# Swapping nanobody residues against a Kribbella YCII-related protein

The target was a YCII-related domain-containing protein from Kribbella.

Target sequence: MAKYLILLTAPDHYNRWNAADETTRDQYLADLAAFTTAVRAHGTLHAVLPLLPTEPPTDLHGAYLVDLPDHSTADNLTKLLPSPCEIRECQDVGIPITA

Starting nanobody, numbered sequentially: QVQLVESGGGLVQAGGSLRLSCAASGFTASSDVMWWYRQAPGKEREWVAAIDWSNGYTWYADSVKGRFTISRDNAKNTVYLQMNSLKPEDTAVYYCNVRDYEVLVAMARYWGQGTQVTVSA

Folding the sequences together gives this model.
Amino acid sequence: MAKYLILLTAPDHYNRWNAADETTRDQYLADLAAFTTAVRAHGTLHAVLPLLPTEPPTDLHGAYLVDLPDHSTADNLTKLLPSPCEIRECQDVGIPITA
Amino acid sequence: QVQLVESGGGLVQAGGSLRLSCAASGFTASSDVMWWYRQAPGKEREWVAAIDWSNGYTWYADSVKGRFTISRDNAKNTVYLQMNSLKPEDTAVYYCNVRDYEVLVAMARYWGQGTQVTVSA
Repeated sequence: MAKYLILLTAPDHYNRWNAADETTRDQYLADLAAFTTAVRAHGTLHAVLPLLPTEPPTDLHGAYLVDLPDHSTADNLTKLLPSPCEIRECQDVGIPITA
Repeated sequence: QVQLVESGGGLVQAGGSLRLSCAASGFTASSDVMWWYRQAPGKEREWVAAIDWSNGYTWYADSVKGRFTISRDNAKNTVYLQMNSLKPEDTAVYYCNVRDYEVLVAMARYWGQGTQVTVSA
């Protein structure tokens, strides 16, 4: 098991979300649920981190903190996400993430 | 454009099996994920299983894990859903879909017309 930070990066995400209709938003959320289900099947979902927009805007709009067996598993599972993402392995420094 | 045609649905008794097919055209297999969704009467669509077209990696919803198997035949551009140990709760219209890759961050998908699966008690 290793810990990964999965960064959701999409151009103009907040404007696209605000312009989307209910059916489109529901499908987006269903894709996120498929991803979190798959994470729980292969490891642990520690955090779901939807981010507020910034000024000036950036492409980063969310993150997940997960435990998964390896980077290859993370590569495969993140294909379920409805957003491009960057996968970063976390350094183990012995600091617990549970409250 | 992308076209998806589901087939193989029908009426089956509980404990029985069915194999669904989704024939696809108009998309590249190298980076696509193909999903099966289902929609029961009066409920929202829910995902069931998915397969990475390029490497064959599979994902399953908890409700079907161990009973359903998704597979592919790249030569026929077809994805299959083998459904075993069927329960009345599996009764739904089953759809396959893929994302619209022309809009990378879009939430749009191409859907088939669906195939009905009915599981009698």

All structures and outcomes here were predicted, not measured.

## Trial 1

The swaps were p.Trp35Val, p.Asn55Glu and p.Met107Phe, one in each binder CDR. Trp35 rested on target Leu80, Asn55 hydrogen-bonded to target Asn76, and Met107 lay against target Thr24 and Tyr28. The complex was predicted to be looser than with the starting design. No reliable pose emerged, and no single swap could be blamed.

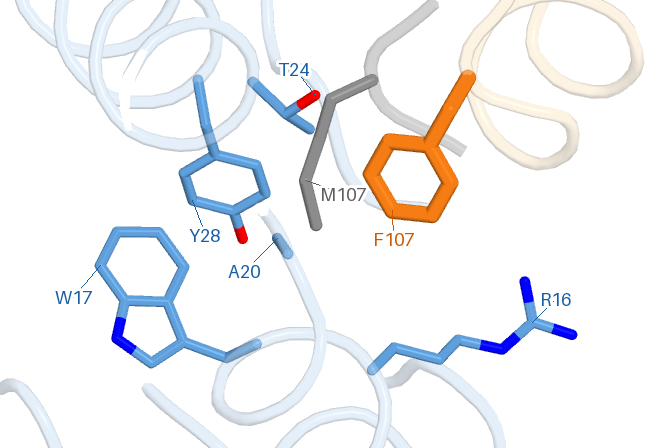
Binder p.Met107Phe on the earlier pose, old side chain gray and new orange, with target residues including Thr24 and Tyr28 in blue. Dashes in these pictures mark polar contacts in a single prediction; the text counts only contacts that most of the models share.

## Trial 2

In CDR3, p.Arg99Asn replaced an arginine that salt-bridged target Asp31 and hydrogen-bonded to the target backbone at Lys79, Leu80 and Leu81. The swap appeared to compromise predicted binding. The pose was uncertain, but short, neutral asparagine probably could not replace those bonds.

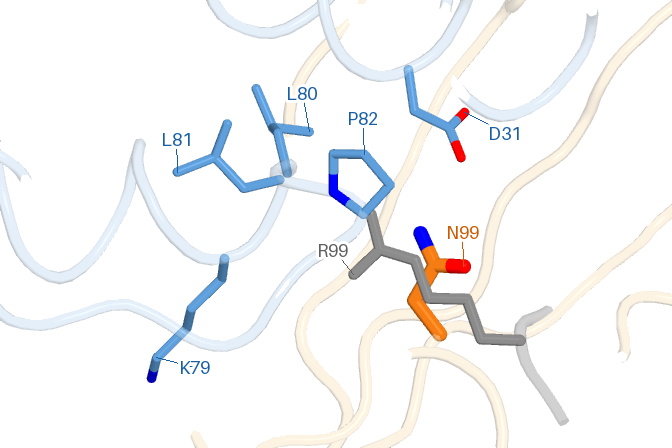
Binder p.Arg99Asn with target Asp31 and Lys79 through Pro82.

## Trial 3

The CDR3 swap p.Leu104Glu changed a leucine that grazed target Pro84. It was a predicted improvement and became the running best. Glu104 only brushed target Pro11, Arg16 and Pro82, while binder Met107 traded target Thr24 for Pro82. Removing a poorly buried hydrophobic side chain may have helped.

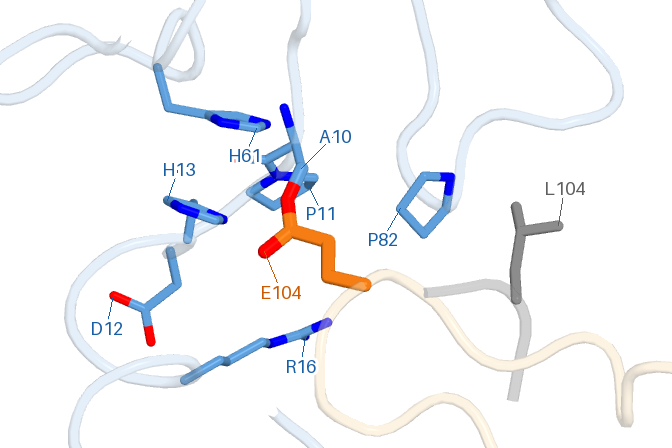
Binder p.Leu104Glu, old binder on the new pose, with target Pro11, Arg16 and Pro82.

## Trial 4

This trial paired p.Tyr57His in CDR2 with p.Arg109Leu in CDR3. Tyr57 hydrogen-bonded to target His42 and touched target Asn76 and Leu77; Arg109 met target Gln27 and salt-bridged target Asp31. The modelled complex was far looser than the running best, with no dependable pose. Leucine cannot form that bridge, though histidine may also have hurt.

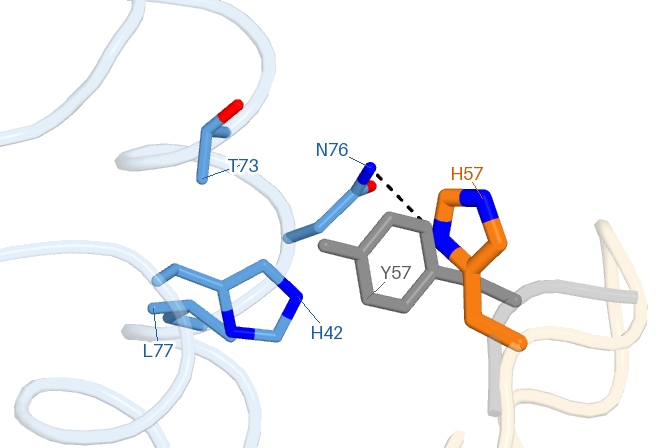
Binder p.Tyr57His with target His42, Asn76 and Leu77.

## Trial 5

Here p.Val105Glu accompanied p.Arg109Leu, changing CDR3 contacts with target Arg16 and with target Gln27 and Asp31, respectively. The pair appeared to compromise predicted binding severely. The binder could not be placed reliably, but losing the Asp31 bridge was again a plausible cause.

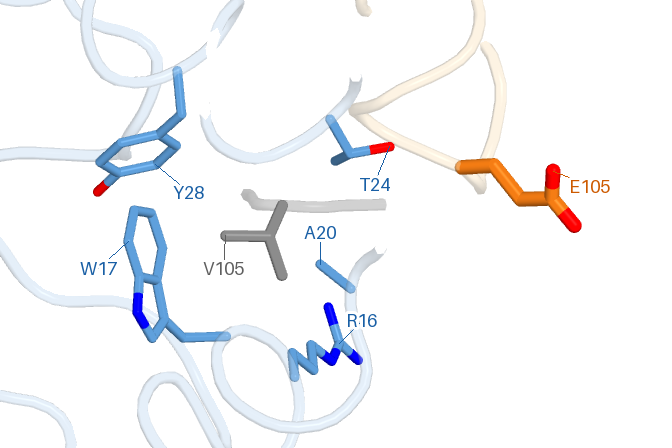
Binder p.Val105Glu on the earlier pose, with target Arg16, Trp17 and Tyr28.

## Trial 6

The swaps p.Arg99Lys and p.Glu104His altered the arginine linking target Asp31 to the target backbone and the glutamate skimming target Pro11, Arg16 and Pro82. The prediction was a regression from the running best, without a clear pose. Lysine kept the charge, hinting that arginine's forked hydrogen-bonding head mattered, but the second swap confounded that reading.

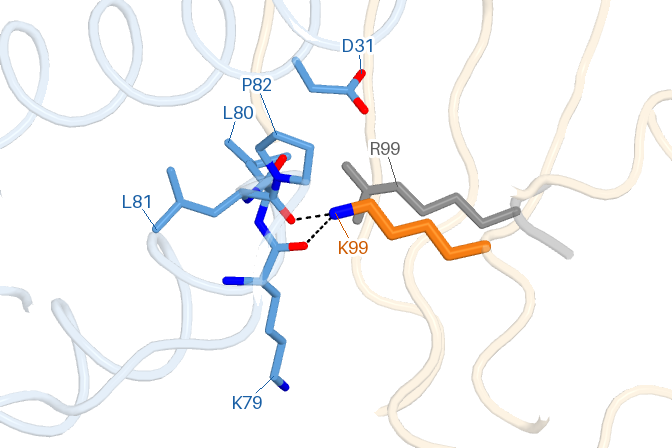
Binder p.Arg99Lys with target Asp31 and Lys79 through Pro82.

## Trial 7

In CDR1, p.Trp35Ile replaced a ring lying against target Ala34 and Leu80. The complex was predicted to be looser than the running best. Its geometry was unresolved, but isoleucine probably covered this nonpolar patch less well.

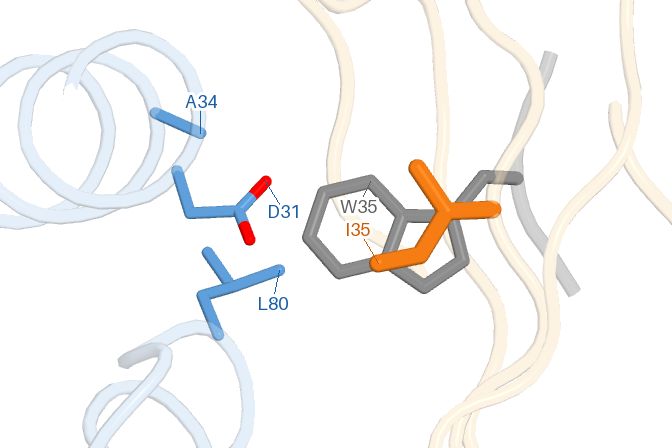
Binder p.Trp35Ile with target Asp31, Ala34 and Leu80.

## Trial 8

The CDR3 swap p.Ala106Met lengthened a residue that just reached target Thr24. It appeared neutral in the predictions and was not kept. Methionine settled against target Arg16, Trp17, Thr24 and Tyr28, and binder Trp59 gained target Lys79. These contacts did not explain the unchanged outcome.

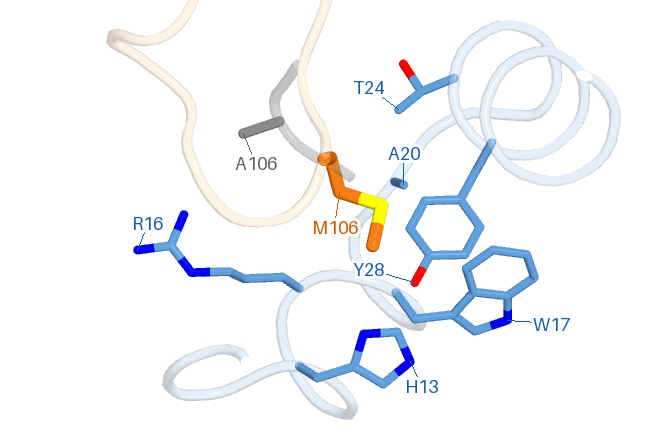
Binder p.Ala106Met with target Arg16, Trp17, Thr24 and Tyr28.

## Trial 9

Next, p.Glu104Leu restored leucine near target Pro11, Arg16 and Pro82, while p.Arg109Glu reversed the charge facing target Asp31. This was a large predicted regression from the running best, with no trustworthy pose. Repulsion from Asp31 plausibly compounded the loss of the earlier gain.

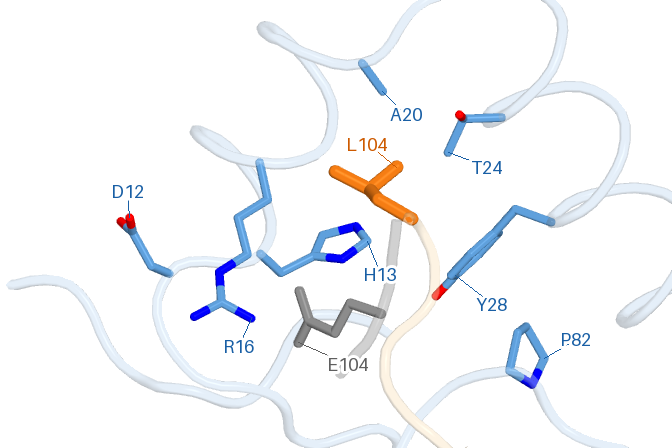
Binder p.Glu104Leu on the earlier pose, with target Arg16 and Pro82.

## Trial 10

In CDR2, p.Trp59Val shrank a residue touching target Asn76 and Leu80. The modelled complex was about as tight as the running best, which stayed. Valine contacted target Ala38 and Leu80, and other contacts were both gained and lost. A small nonpolar side chain apparently sufficed here.

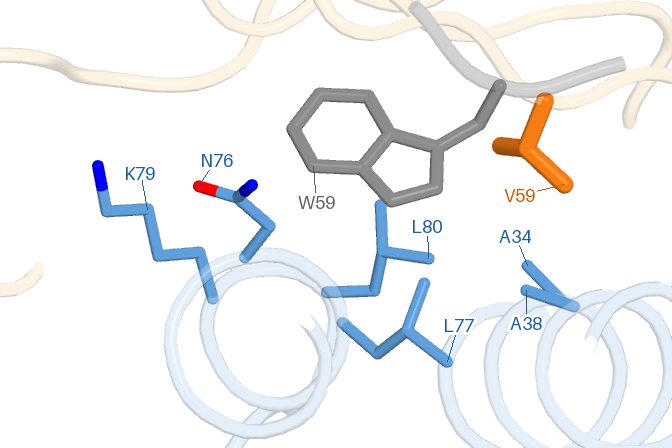
Binder p.Trp59Val with target Ala38, Asn76 and Leu80.

## Trial 11

The swap p.Glu104Gly removed the side chain skimming target Pro11, Arg16 and Pro82. It appeared to boost predicted binding and was carried forward. Glycine only grazed target Tyr28 and Pro82, so the benefit may have come from backbone freedom or reduced crowding.

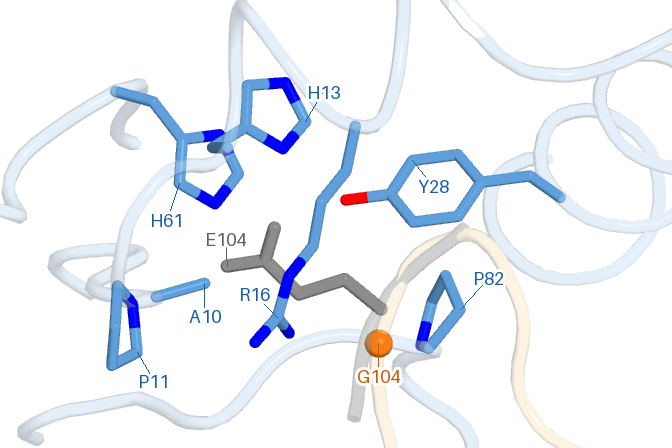
Binder p.Glu104Gly with target Pro11, Arg16, Tyr28 and Pro82.

## Trial 12

On this background, p.Ala106Met was tried again, with Ala106 now lacking any stable target contact. The prediction was a regression from the running best. Methionine found no lasting partner either, leaving the loss unexplained by contacts.

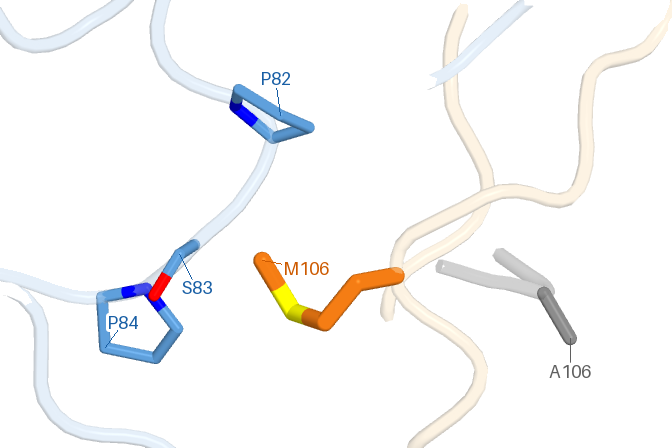
Binder p.Ala106Met, old binder on the new pose, with target Pro82, Ser83 and Pro84.

## Trial 13

Here p.Tyr57Phe removed the hydroxyl from the residue hydrogen-bonded to target His42, and p.Trp59Val replaced the ring on target Asn76 and Leu80. The complex was predicted to be tighter and became the running best. Phe57 lay against target His42, Asn76 and Leu77, Val59 met target Ala38 and Leu80, and binder Trp35 gained target Asp31. Nonpolar packing apparently suited this patch. Valine alone had been neutral on an earlier background, which hinted at phenylalanine or the combination.

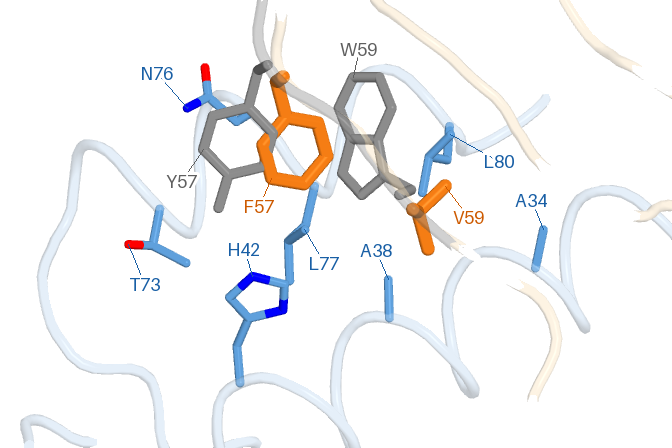
Binder p.Tyr57Phe and p.Trp59Val with target Ala38, His42, Asn76, Leu77 and Leu80.

## Trial 14

The swaps were p.Phe57Asp, p.Arg99Glu and p.Val105Trp. Phe57 covered target His42, Asn76 and Leu77, Arg99 bridged to target Asp31, and Val105 touched target Arg16, Trp17 and Tyr28. Together they appeared to compromise predicted binding badly, leaving no credible pose. An acid facing Asp31, lost aromatic packing and added bulk were all possible causes.

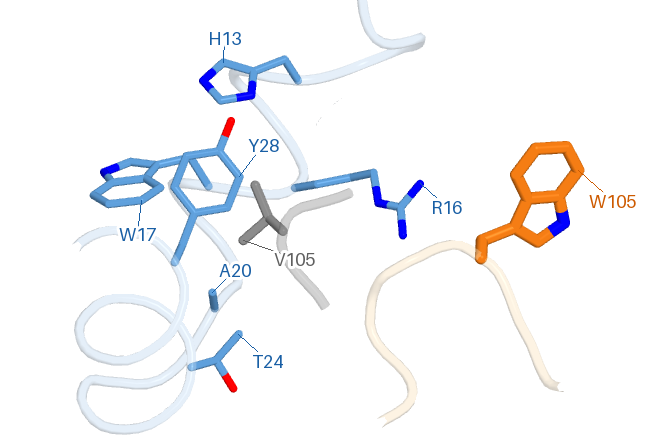
Binder p.Val105Trp on the earlier pose, with target Arg16, Trp17 and Tyr28.

## Trial 15

With p.Phe57Ser, p.Val103Ser and p.Val105Ser, serines replaced side chains resting on the target around Leu77, Pro84 and Trp17, respectively. The result was a large predicted regression from the running best. Ser57 merely brushed target Asn76, Ser103 had no stable partner, and Ser105 hydrogen-bonded to target Arg16. Binder Gly104 also lost a backbone hydrogen bond to target Pro82. The new polar contact probably could not repay the lost packing.

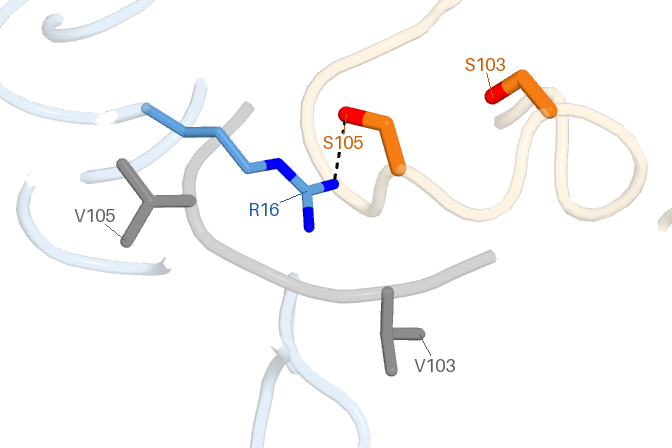
Binder p.Val105Ser and p.Val103Ser, old binder on the new pose, with target Arg16.

## Trial 16

In CDR1, p.Val33Ala trimmed a residue touching target Lys79, while p.Arg109Tyr replaced the CDR3 partner of target Gln27 and Asp31. The modelled complex was far looser than the running best, and its pose uncertain. Losing the salt bridge was again a suspect, although Arg109 was never swapped alone.

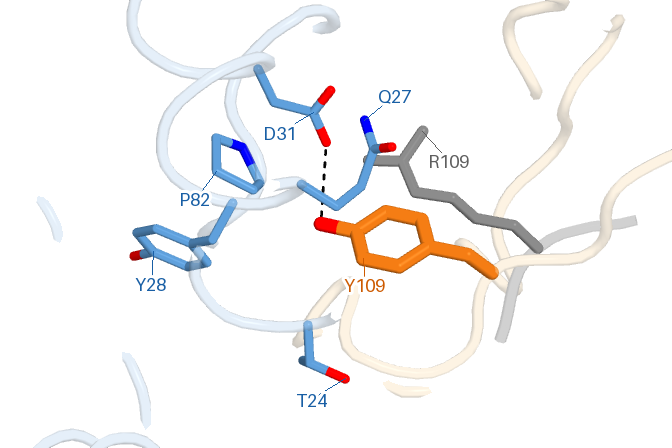
Binder p.Arg109Tyr with target Gln27, Tyr28 and Asp31.

## Trial 17

This trial combined p.Trp35Ile, at the ring on target Asp31, Ala34 and Leu80, with p.Arg99His, at the arginine bonded to target Asp31, Lys79 and Leu80. Predicted binding appeared greatly compromised. No firm pose emerged, but both positions had been sensitive individually, so both swaps probably contributed.

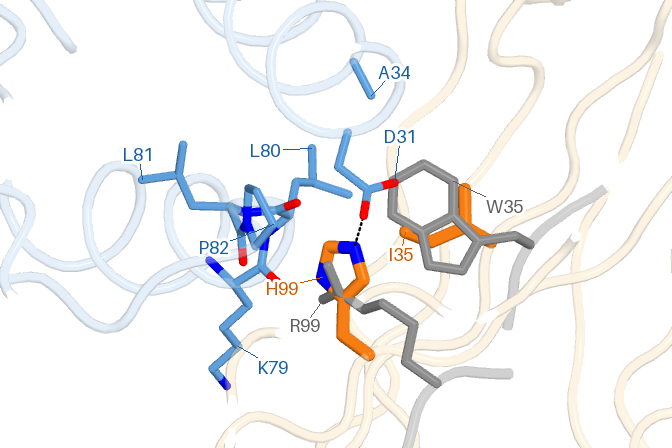
Binder p.Arg99His and p.Trp35Ile with target Asp31, Ala34, Lys79 and Leu80.

## Trial 18

CDR3 received p.Tyr101Asp, p.Val103Ser and p.Ala106Met. Tyr101 had no lasting target contact, Val103 rested on target Pro84, and Ala106 grazed target Arg16 and Thr24. The set appeared to boost predicted binding and was kept.

Asp101 and Ser103 made no stable target contacts, while Met106 nestled against target Arg16, Trp17, Thr24 and Tyr28. Binder Met107 gained target Thr24 and Gln27, whereas binder Val105 lost target Arg16 and Trp17, and Gly104 lost its bond to target Pro82. Since p.Ala106Met alone had been neutral or harmful, any benefit from it probably depended on the surrounding loop.

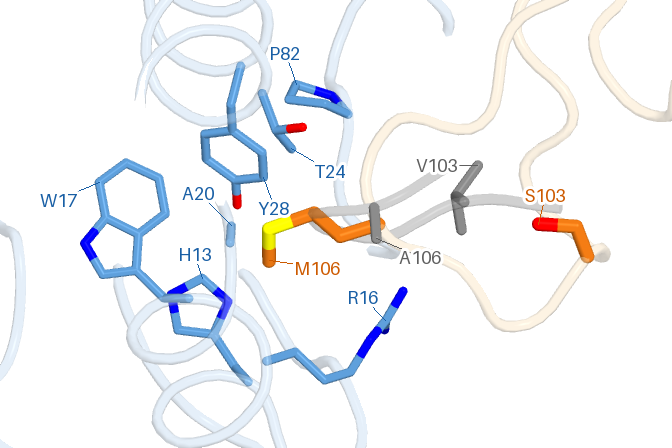
Binder p.Ala106Met and p.Val103Ser with target Arg16, Trp17, Thr24 and Tyr28.

## Trial 19

The swaps were p.Val59Trp, beside target Ala38 and Leu80, and p.Met106Leu and p.Met107Val, whose methionines shared target Thr24 and Tyr28. The prediction was essentially no change from the running best, which stayed. Trp59 met target Asn76 and Leu80, Leu106 retained target Trp17, Thr24 and Tyr28, and Val107 retained target Gln27 and Tyr28. Similar hydrophobic coverage probably explained the tolerance.

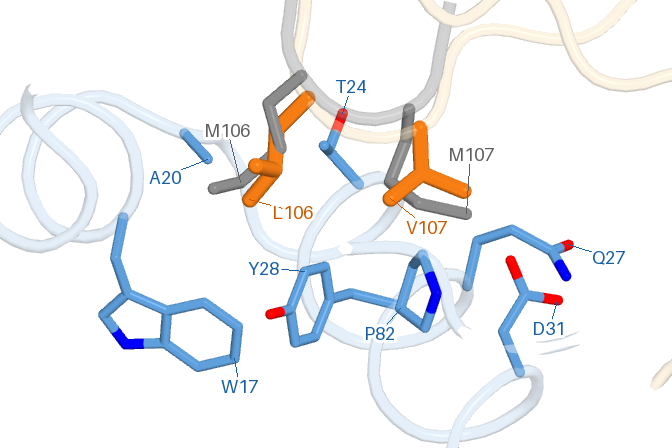
Binder p.Met106Leu and p.Met107Val with target Trp17, Thr24, Gln27 and Tyr28.

## What the target favored

The overall best came from trial 18 and was predicted to bind far better than the start, with a confidently modelled interface. It carried p.Tyr57Phe, p.Trp59Val, p.Tyr101Asp, p.Val103Ser, p.Leu104Gly and p.Ala106Met.

Final sequence: QVQLVESGGGLVQAGGSLRLSCAASGFTASSDVMWWYRQAPGKEREWVAAIDWSNGFTVYADSVKGRFTISRDNAKNTVYLQMNSLKPEDTAVYYCNVRDDESGVMMARYWGQGTQVTVSA

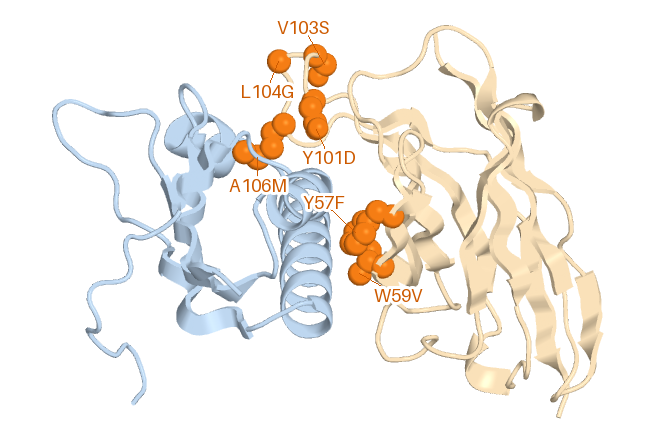
The final complex, target pale blue and binder pale orange, with side chains changed from the start as orange spheres.

The predictions favored binder arginines at 99 and 109 facing target Asp31, with Arg99 also bonding to the target backbone at Lys79 through Leu81. They favored binder Trp35 over target Ala34 and Leu80, and phenylalanine at 57 against target His42, Asn76 and Leu77. Binder position 59 accepted valine or tryptophan, and 104 did best as glycine. In the final loop, hydrophobic residues at 106 and 107 suited the surface around target Tyr28.

The predictions argued against replacing Arg99 or shrinking Trp35. With less certainty, because those swaps came in groups, they also disfavored replacing Arg109, pointing acids at target Asp31, and putting smaller polar side chains at binder position 57.